The target was adenylyl-sulfate kinase from Desulfovibrionaceae, with the sequence: MEPKVIWITGLSGAGKTTMARQLAVQLEGKGLSPVLLDGDAVREAIGDENCGHDRHCRLVNAYRICRLAKMIADQGRIVIVATMSLFHEIHEWNRANYPSYYEVLLECDADVLKQRDSKGHYGRGENLPGIDIVPELPLKADIVLCNMDFSVPPEQLANDVIMGIEGKLS

The starting design was an 86-residue minibinder: GQKERERELAEEVLEVIRRAIRGEIDKEEKEERLYEIMREMKNKKLRISINAHAKYVDYLLWMGEELDADEEVEEIRKEFEKVIEQ

Modelled complex:
Amino acid sequence: MEPKVIWITGLSGAGKTTMARQLAVQLEGKGLSPVLLDGDAVREAIGDENCGHDRHCRLVNAYRICRLAKMIADQGRIVIVATMSLFHEIHEWNRANYPSYYEVLLECDADVLKQRDSKGHYGRGENLPGIDIVPELPLKADIVLCNMDFSVPPEQLANDVIMGIEGKLS
Amino acid sequence: GQKERERELAEEVLEVIRRAIRGEIDKEEKEERLYEIMREMKNKKLRISINAHAKYVDYLLWMGEELDADEEVEEIRKEFEKVIEQ
Repeated sequence: MEPKVIWITGLSGAGKTTMARQLAVQLEGKGLSPVLLDGDAVREAIGDENCGHDRHCRLVNAYRICRLAKMIADQGRIVIVATMSLFHEIHEWNRANYPSYYEVLLECDADVLKQRDSKGHYGRGENLPGIDIVPELPLKADIVLCNMDFSVPPEQLANDVIMGIEGKLS
Repeated sequence: GQKERERELAEEVLEVIRRAIRGEIDKEEKEERLYEIMREMKNKKLRISINAHAKYVDYLLWMGEELDADEEVEEIRKEFEKVIEQ
């Protein structure tokens, strides 16, 4: 059984959206009809002007993406989600609520960002009053892909996902 | 030579990042343009630096930070130059 939701997440400088599109292309080449949900595109389509960038609003938007993905997957389509929705409770909701779920983390070394982050935005250990957004990277990703030097083309990353899915099914 | 070519490619990267911060290009176009530039970038350390800074900008924007595009690009340019001169 192929997964109905493929969730691609991680901090992305270059590659997450491009890999997701290549995955859609390769699945189409197998005769499938995937739907790609890009987190930013979903936010723009909904257009909620009353929701800013705080943790609550980002979580609300993350659940909107999750529920849209479920609605489409329940109609029998494969859904590819590409998003930075880095919340453990979202990842747990996904595992509990989709017919089948495959989780991709595009990122394997966050220490480079911490060393660059002189203002302490990424990975800081203390809460700021009112707002403290900490990226919660997936704890149970089905595959972790690294492409820190851009040496792996996006079509190969997409193929690695497909091979990982196929290996899990055998 | 090679360092001059690296500076030319780095400037192309910086312009992509500037436009992304300003909202002039979307995330997909940013990634596509970065991949095109990176194919020509033989310096592995510089490719890693580019990826790290692009991720940092994406993270700050995800946090809702208001970024001054010119200031961010100037900070990143300095980091790229350090890598190029190594």

The site centred on the target's Leu11 to Thr18, where a loop ran into a helix. Binder helix 2 lay against this stretch and the target's Phe150, while helix 3 reached from the target's Met148 and Asp149, past the same loop, to Arg58, Met84 and Ile133. No binding measurements entered this work, and every structure and effect was predicted.

## Variant 1

Methionine 38 was changed to tryptophan and tyrosine 59 to histidine. Met38, in helix 2, had rested on the target's Phe150. Tyr59, in helix 3, had contacted the target's Leu11, Tyr122 and Pro135 and hydrogen-bonded to its Ile133 backbone. In summary, the prediction was a large setback, and neither swap was kept. No reliable binding arrangement emerged, so crowding at 38 and lost contacts at 59 both remained possible causes.

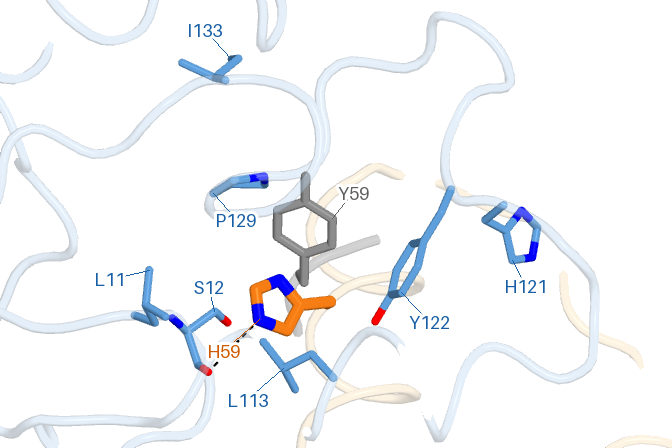
Tyrosine 59 (old side chain, gray) to histidine (new, orange), with target residues including Leu11, Tyr122 and Ile133 in blue. The close-ups each come from a single predicted structure, whose polar contacts are dashed; some don't hold up in repeat predictions, and the text doesn't count them.

## Variant 2

Methionine 38, on the target's Phe150, was changed to valine, as was alanine 54, which faced the target's Gly13 from helix 3. Relative to the start, the result was predicted to be a better binder, and both swaps were carried forward. Each valine kept its predecessor's partner, and the binder's Ile50 now also reached Phe150. Compact, branched side chains may have fitted more snugly, although this variant could not apportion the credit.

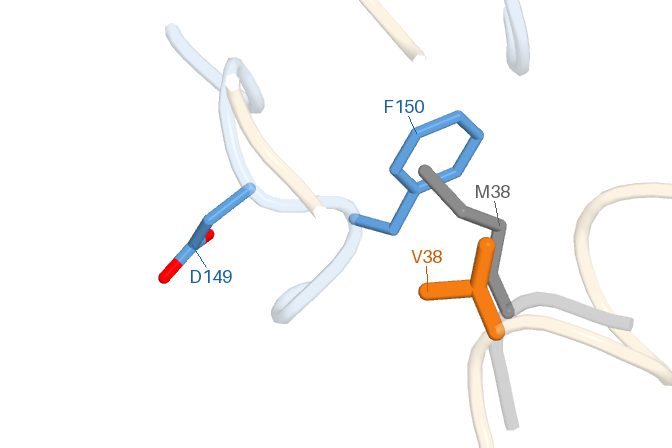
Methionine 38 to valine, beside the target's Asp149 and Phe150.

## Variant 3

Glutamate 28, in helix 2, was changed to leucine. It had touched the target's Thr17 and formed a salt bridge with Arg21. The computed verdict was a gain, and the swap was kept. Leu28 gave up the salt bridge but lay against the target's Thr17, Thr18 and Arg21, suggesting that covering the threonine methyl groups and the arginine's hydrocarbon stem was worth more than pairing charges.

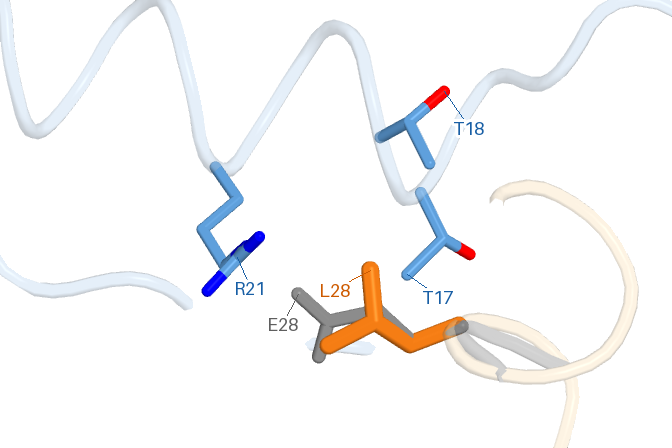
Glutamate 28 to leucine, with the target's Thr17, Thr18 and Arg21.

## Variant 4

In helix 2, lysine 27 was changed to aspartate and glutamate 31 to tyrosine. Lys27 had paired with the target's Asp40, and Glu31 had hydrogen-bonded to the target's Thr17 and Thr18. With these swaps, the modelled association seemed to deteriorate, and both were dropped. Asp27 merely grazed the target's Thr17, while Tyr31 lay along its Gly13 to Gly15 without hydrogen bonds. Losing either the salt bridge or a carboxylate suited to the backbone amides at the start of a helix could have been responsible.

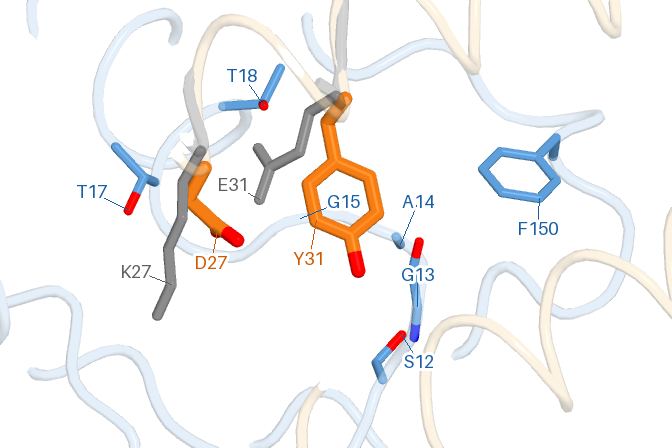
Glutamate 31 to tyrosine and lysine 27 to aspartate, with the target's Ser12 to Gly15, Thr17 and Thr18.

## Variant 5

In helix 3, arginine 47 was changed to lysine and lysine 55 to tyrosine. Arg47 had held the target's Asp149 by a salt bridge and a backbone hydrogen bond, and Lys55 had engaged the target's Glu107 and Asp109. Put simply, the binder was predicted to stick about as before, and the swaps were not adopted. Those polar links disappeared, but Tyr55 added contacts with the target's Met84 and Leu113, which perhaps compensated.

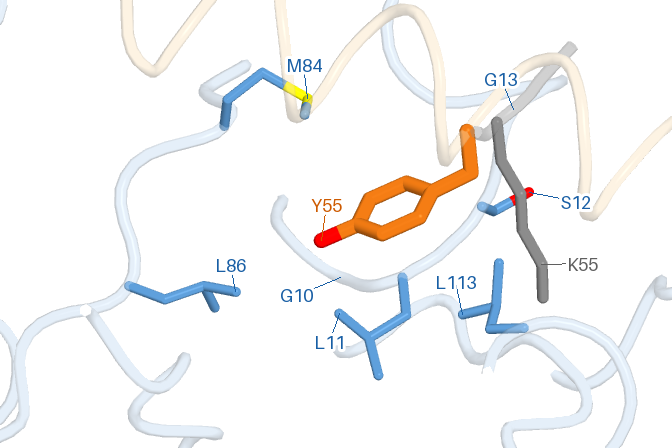
Lysine 55 to tyrosine, near the target's Leu11, Ser12, Met84 and Leu113.

## Variant 6

Leucine 28 was returned to glutamate, and aspartate 58 was changed to proline. Leu28 had covered the target's Thr17, Thr18 and Arg21, whereas Asp58 had only brushed its Ser12 and Met84. The predicted result amounted to a severe setback, and the pair was discarded. Glu28 regained its salt bridge but lost Thr18, and Pro58 remained marginal to the interface. Besides the reversal of an earlier gain, proline probably disturbed helix 3, since it cannot donate a backbone hydrogen bond.

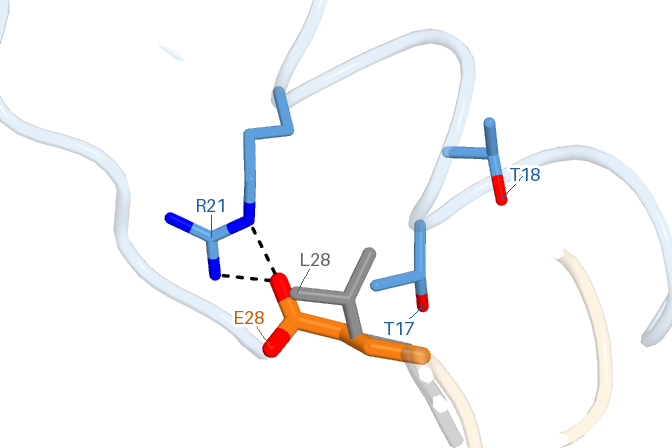
Leucine 28 to glutamate, facing the target's Thr17, Thr18 and Arg21.

## Variant 7

Leucine 28, on that same target patch, was changed to aspartate. Against the best design so far, this made a poorer predicted binder, so leucine stayed. Asp28 formed a salt bridge with the target's Arg21 but covered neither threonine, which supported the inference that this position needed nonpolar surface more than charge.

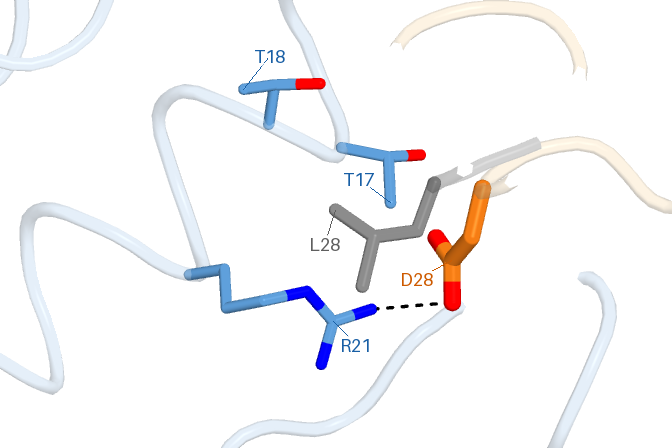
Leucine 28 to aspartate, with the target's Thr17, Thr18 and Arg21.

## Variant 8

In helix 3, tyrosine 56 was changed to leucine and tryptophan 62 to alanine. Tyr56 had touched the target's Leu113 and Arg116, and Trp62 its Arg58, Met84 and Ile133. The computed verdict was neutral, and neither swap was retained. Leu56 kept both partners. Ala62 still met Met84 and made a backbone hydrogen bond to the target's His53, while the binder's Met63 reached Arg58. These adjustments may have offset the missing ring.

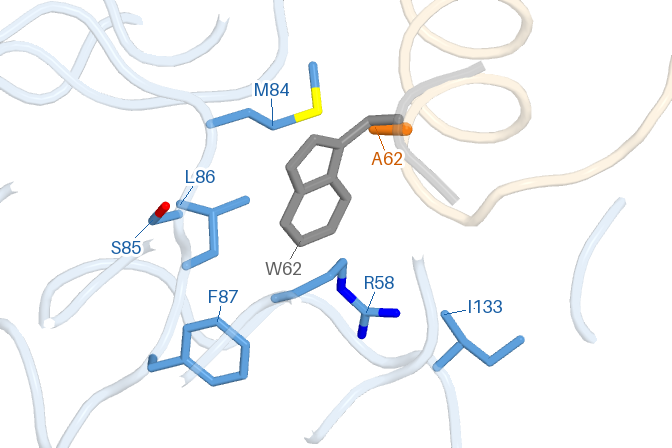
Tryptophan 62 to alanine, among the target's Arg58, Met84, Phe87 and Ile133.

## Variant 9

Glutamate 32, which had scarcely reached the target's Thr18 from helix 2, was changed to aspartate. With this swap, the predicted association appeared to weaken, and glutamate was retained. Asp32 was equally peripheral. Farther away, the binder's Tyr59 lost the target's Pro135 while other contacts formed, but none of this clearly explained the result.

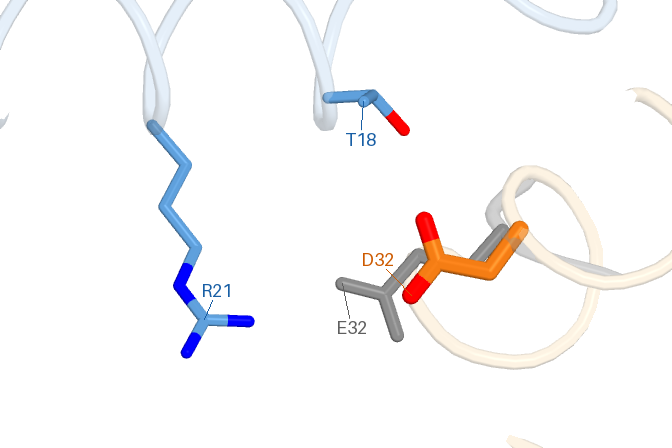
Glutamate 32 to aspartate, near the target's Thr18 and Arg21.

## Variant 10

Tyrosine 35, in helix 2, was changed to phenylalanine, and isoleucine 48, in helix 3, to lysine. Tyr35 had lain against the target's Phe150 and Pro154, hydrogen-bonding to Asn147 and the backbones of Ala14 and Val152. Ile48 had touched the target's Met148 and Asp149. In plain terms, this binder was expected to stick less tightly, and it was set aside. Both new residues preserved that packing, but Phe35 made no hydrogen bonds. The missing hydroxyl was a likely cause, although Lys48 could have contributed.

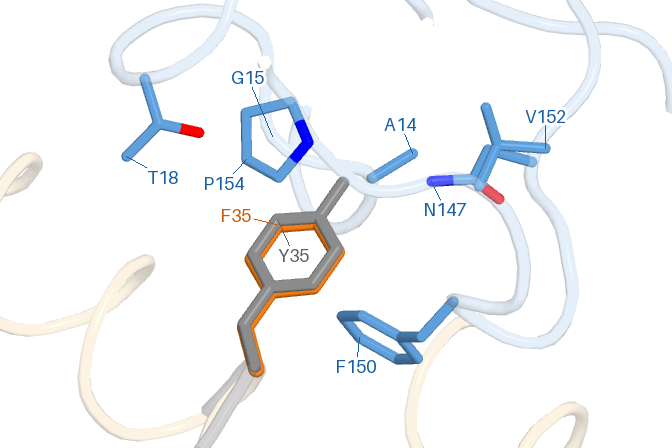
Tyrosine 35 to phenylalanine, with the target's Ala14, Asn147, Phe150, Val152 and Pro154.

## Variant 11

Arginine 39, in helix 2, was changed to proline, and glutamate 65, in a loop, to valine. Arg39 had lacked a lasting target contact, and Glu65 had touched the target's Ile131. Overall, the prediction was an improvement, and both swaps were carried forward. Pro39 grazed the target's Phe150, Val65 settled on its His121, and the binder's Glu31 gained a hydrogen bond to the target's Thr17. Either the new nonpolar contact or a subtle reshaping of helix 2 might have helped.

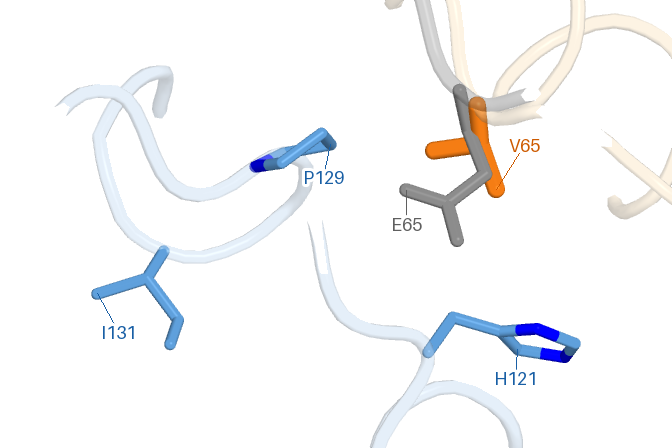
Glutamate 65 to valine, near the target's His121, Pro129 and Ile131.

## Variant 12

Valine 38, on the target's Phe150, was returned to methionine. Compared with the best design so far, this was modelled as a far poorer binder, and valine stayed. Met38 still touched Phe150, but the binder's Leu28 lost the target's Thr18, and its Glu31 and Tyr35 each lost a hydrogen bond, to the target's Thr17 and Ala14 respectively. The longer side chain probably displaced helix 2, a reading also consistent with the variant containing Trp38.

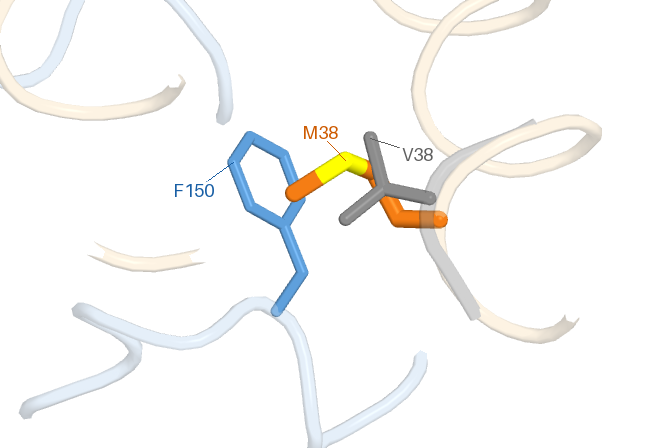
Valine 38 to methionine, against the target's Phe150.

## Variant 13

In helix 3, lysine 55 was changed to alanine and leucine 61 to glycine. Lys55 had touched the target's Leu11 and Ser12 and hydrogen-bonded to its Cys108 and Asp109 backbones, while Leu61 had no persistent target partner. Simply stated, the binder was predicted to stick more tightly, and both swaps were kept. Ala55 retained only Ser12, and Gly61 skimmed the target's His53. The binder's Ala52, Tyr59 and Trp62 gained links to the target's Val112, Asp132 and Ser85 respectively, though some other contacts lapsed. Reduced bulk at either position may have let the helix settle differently.

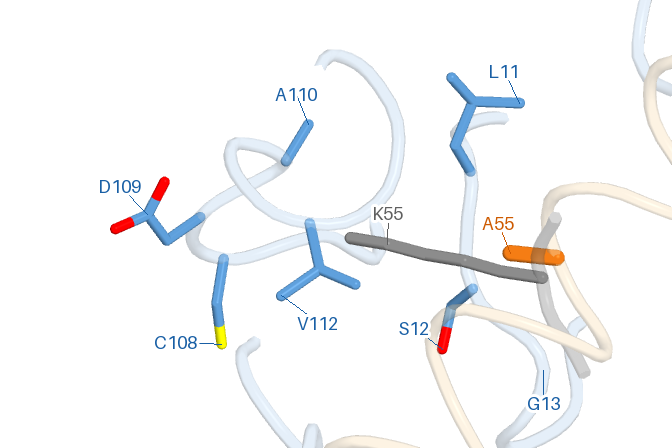
Lysine 55 to alanine, with the target's Leu11, Ser12, Cys108 and Asp109.

## Variant 14

Tyrosine 56 was changed to leucine and glycine 61 back to leucine. Tyr56 had contacted the target's Leu113, Arg116 and Asp117, and Gly61 had just reached the target's His53. In sum, the computed change was neutral, and it was not adopted. Leu56 moved to the target's Tyr122, and Leu61 found no stable partner. Both positions seemed tolerant, hinting that Ala55 had mattered more than Gly61 in the preceding gain.

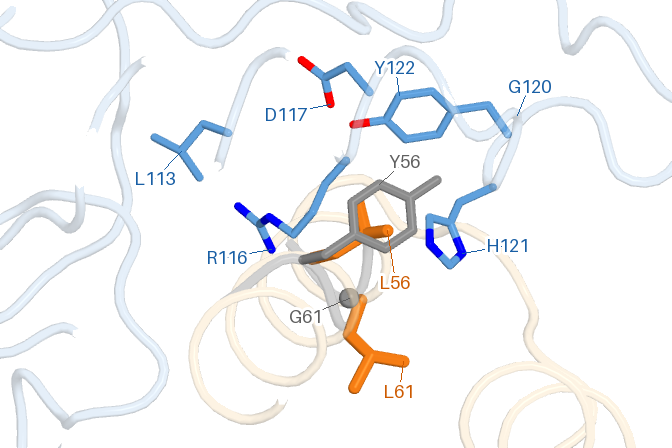
Tyrosine 56 to leucine and glycine 61 to leucine, with the target's Leu113, Arg116, Asp117 and Tyr122.

## Variant 15

Leucine 28 was changed to proline, and glutamate 72, in helix 4, to asparagine. Leu28 had covered the target's Thr17 and Thr18, and Glu72 had formed a salt bridge with its Arg116. Relative to the best design so far, predicted binding was poorer, and both swaps were rejected. Pro28 touched the target's Thr17 and Arg21 but not Thr18, and Asn72 had no lasting contact. The uncovered threonine, strain in helix 2 and the lost charge pair were all plausible causes.

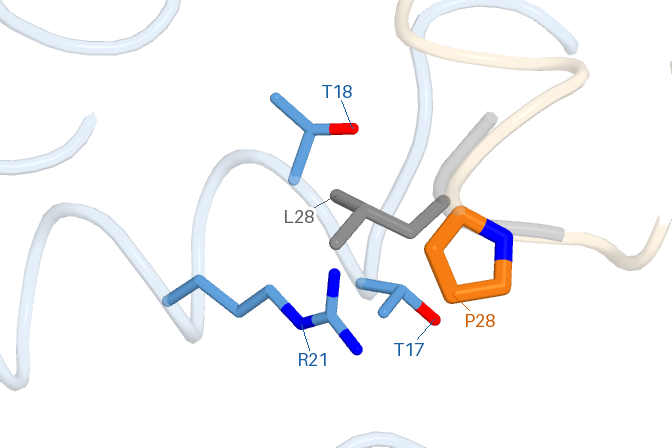
Leucine 28 to proline, beside the target's Thr17, Thr18 and Arg21.

## The preferred design and its interface

Variant 13 was the best overall and was predicted to bind far better than the start. It carried Leu28, Val38, Pro39, Val54, Ala55, Gly61 and Val65 in the sequence: GQKERERELAEEVLEVIRRAIRGEIDKLEKEERLYEIVPEMKNKKLRISINAHVAYVDYLGWMGVELDADEEVEEIRKEFEKVIEQ

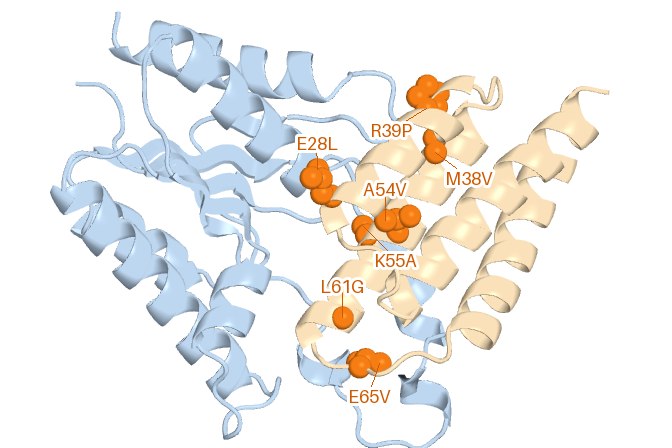
The whole final complex, with the target in pale blue, the binder in pale orange and side chains differing from the start as orange spheres.

The predictions favored a binder whose helix 2 sat closely against the target's Ala14 to Thr18 and Phe150. The clearest preferences, each isolated by a single swap, were for leucine over an acid at binder position 28, compact valine over methionine at 38 and, for unclear reasons, glutamate over aspartate at 32. Paired swaps suggested keeping a positive charge at 27 for the target's Asp40, a carboxylate at 31 for its Thr17 and Thr18, and a hydrogen-bonding tyrosine at 35.

Along helix 3, the favored design held the target's Met148 and Asp149 through Arg47, Ile48 and Asn51, set small nonpolar residues at 54 and 55 against the target's Gly13 and Ser12, and placed Tyr59 on its Leu11 and Pro135. Binder positions 47, 55, 56, 61 and 62 accepted alternatives in the pairs tested. The predictions argued against long or bulky residues at 38 and acids at 28 and, less certainly, against histidine at 59, proline at 28 or 58, and removal of the acid at 72.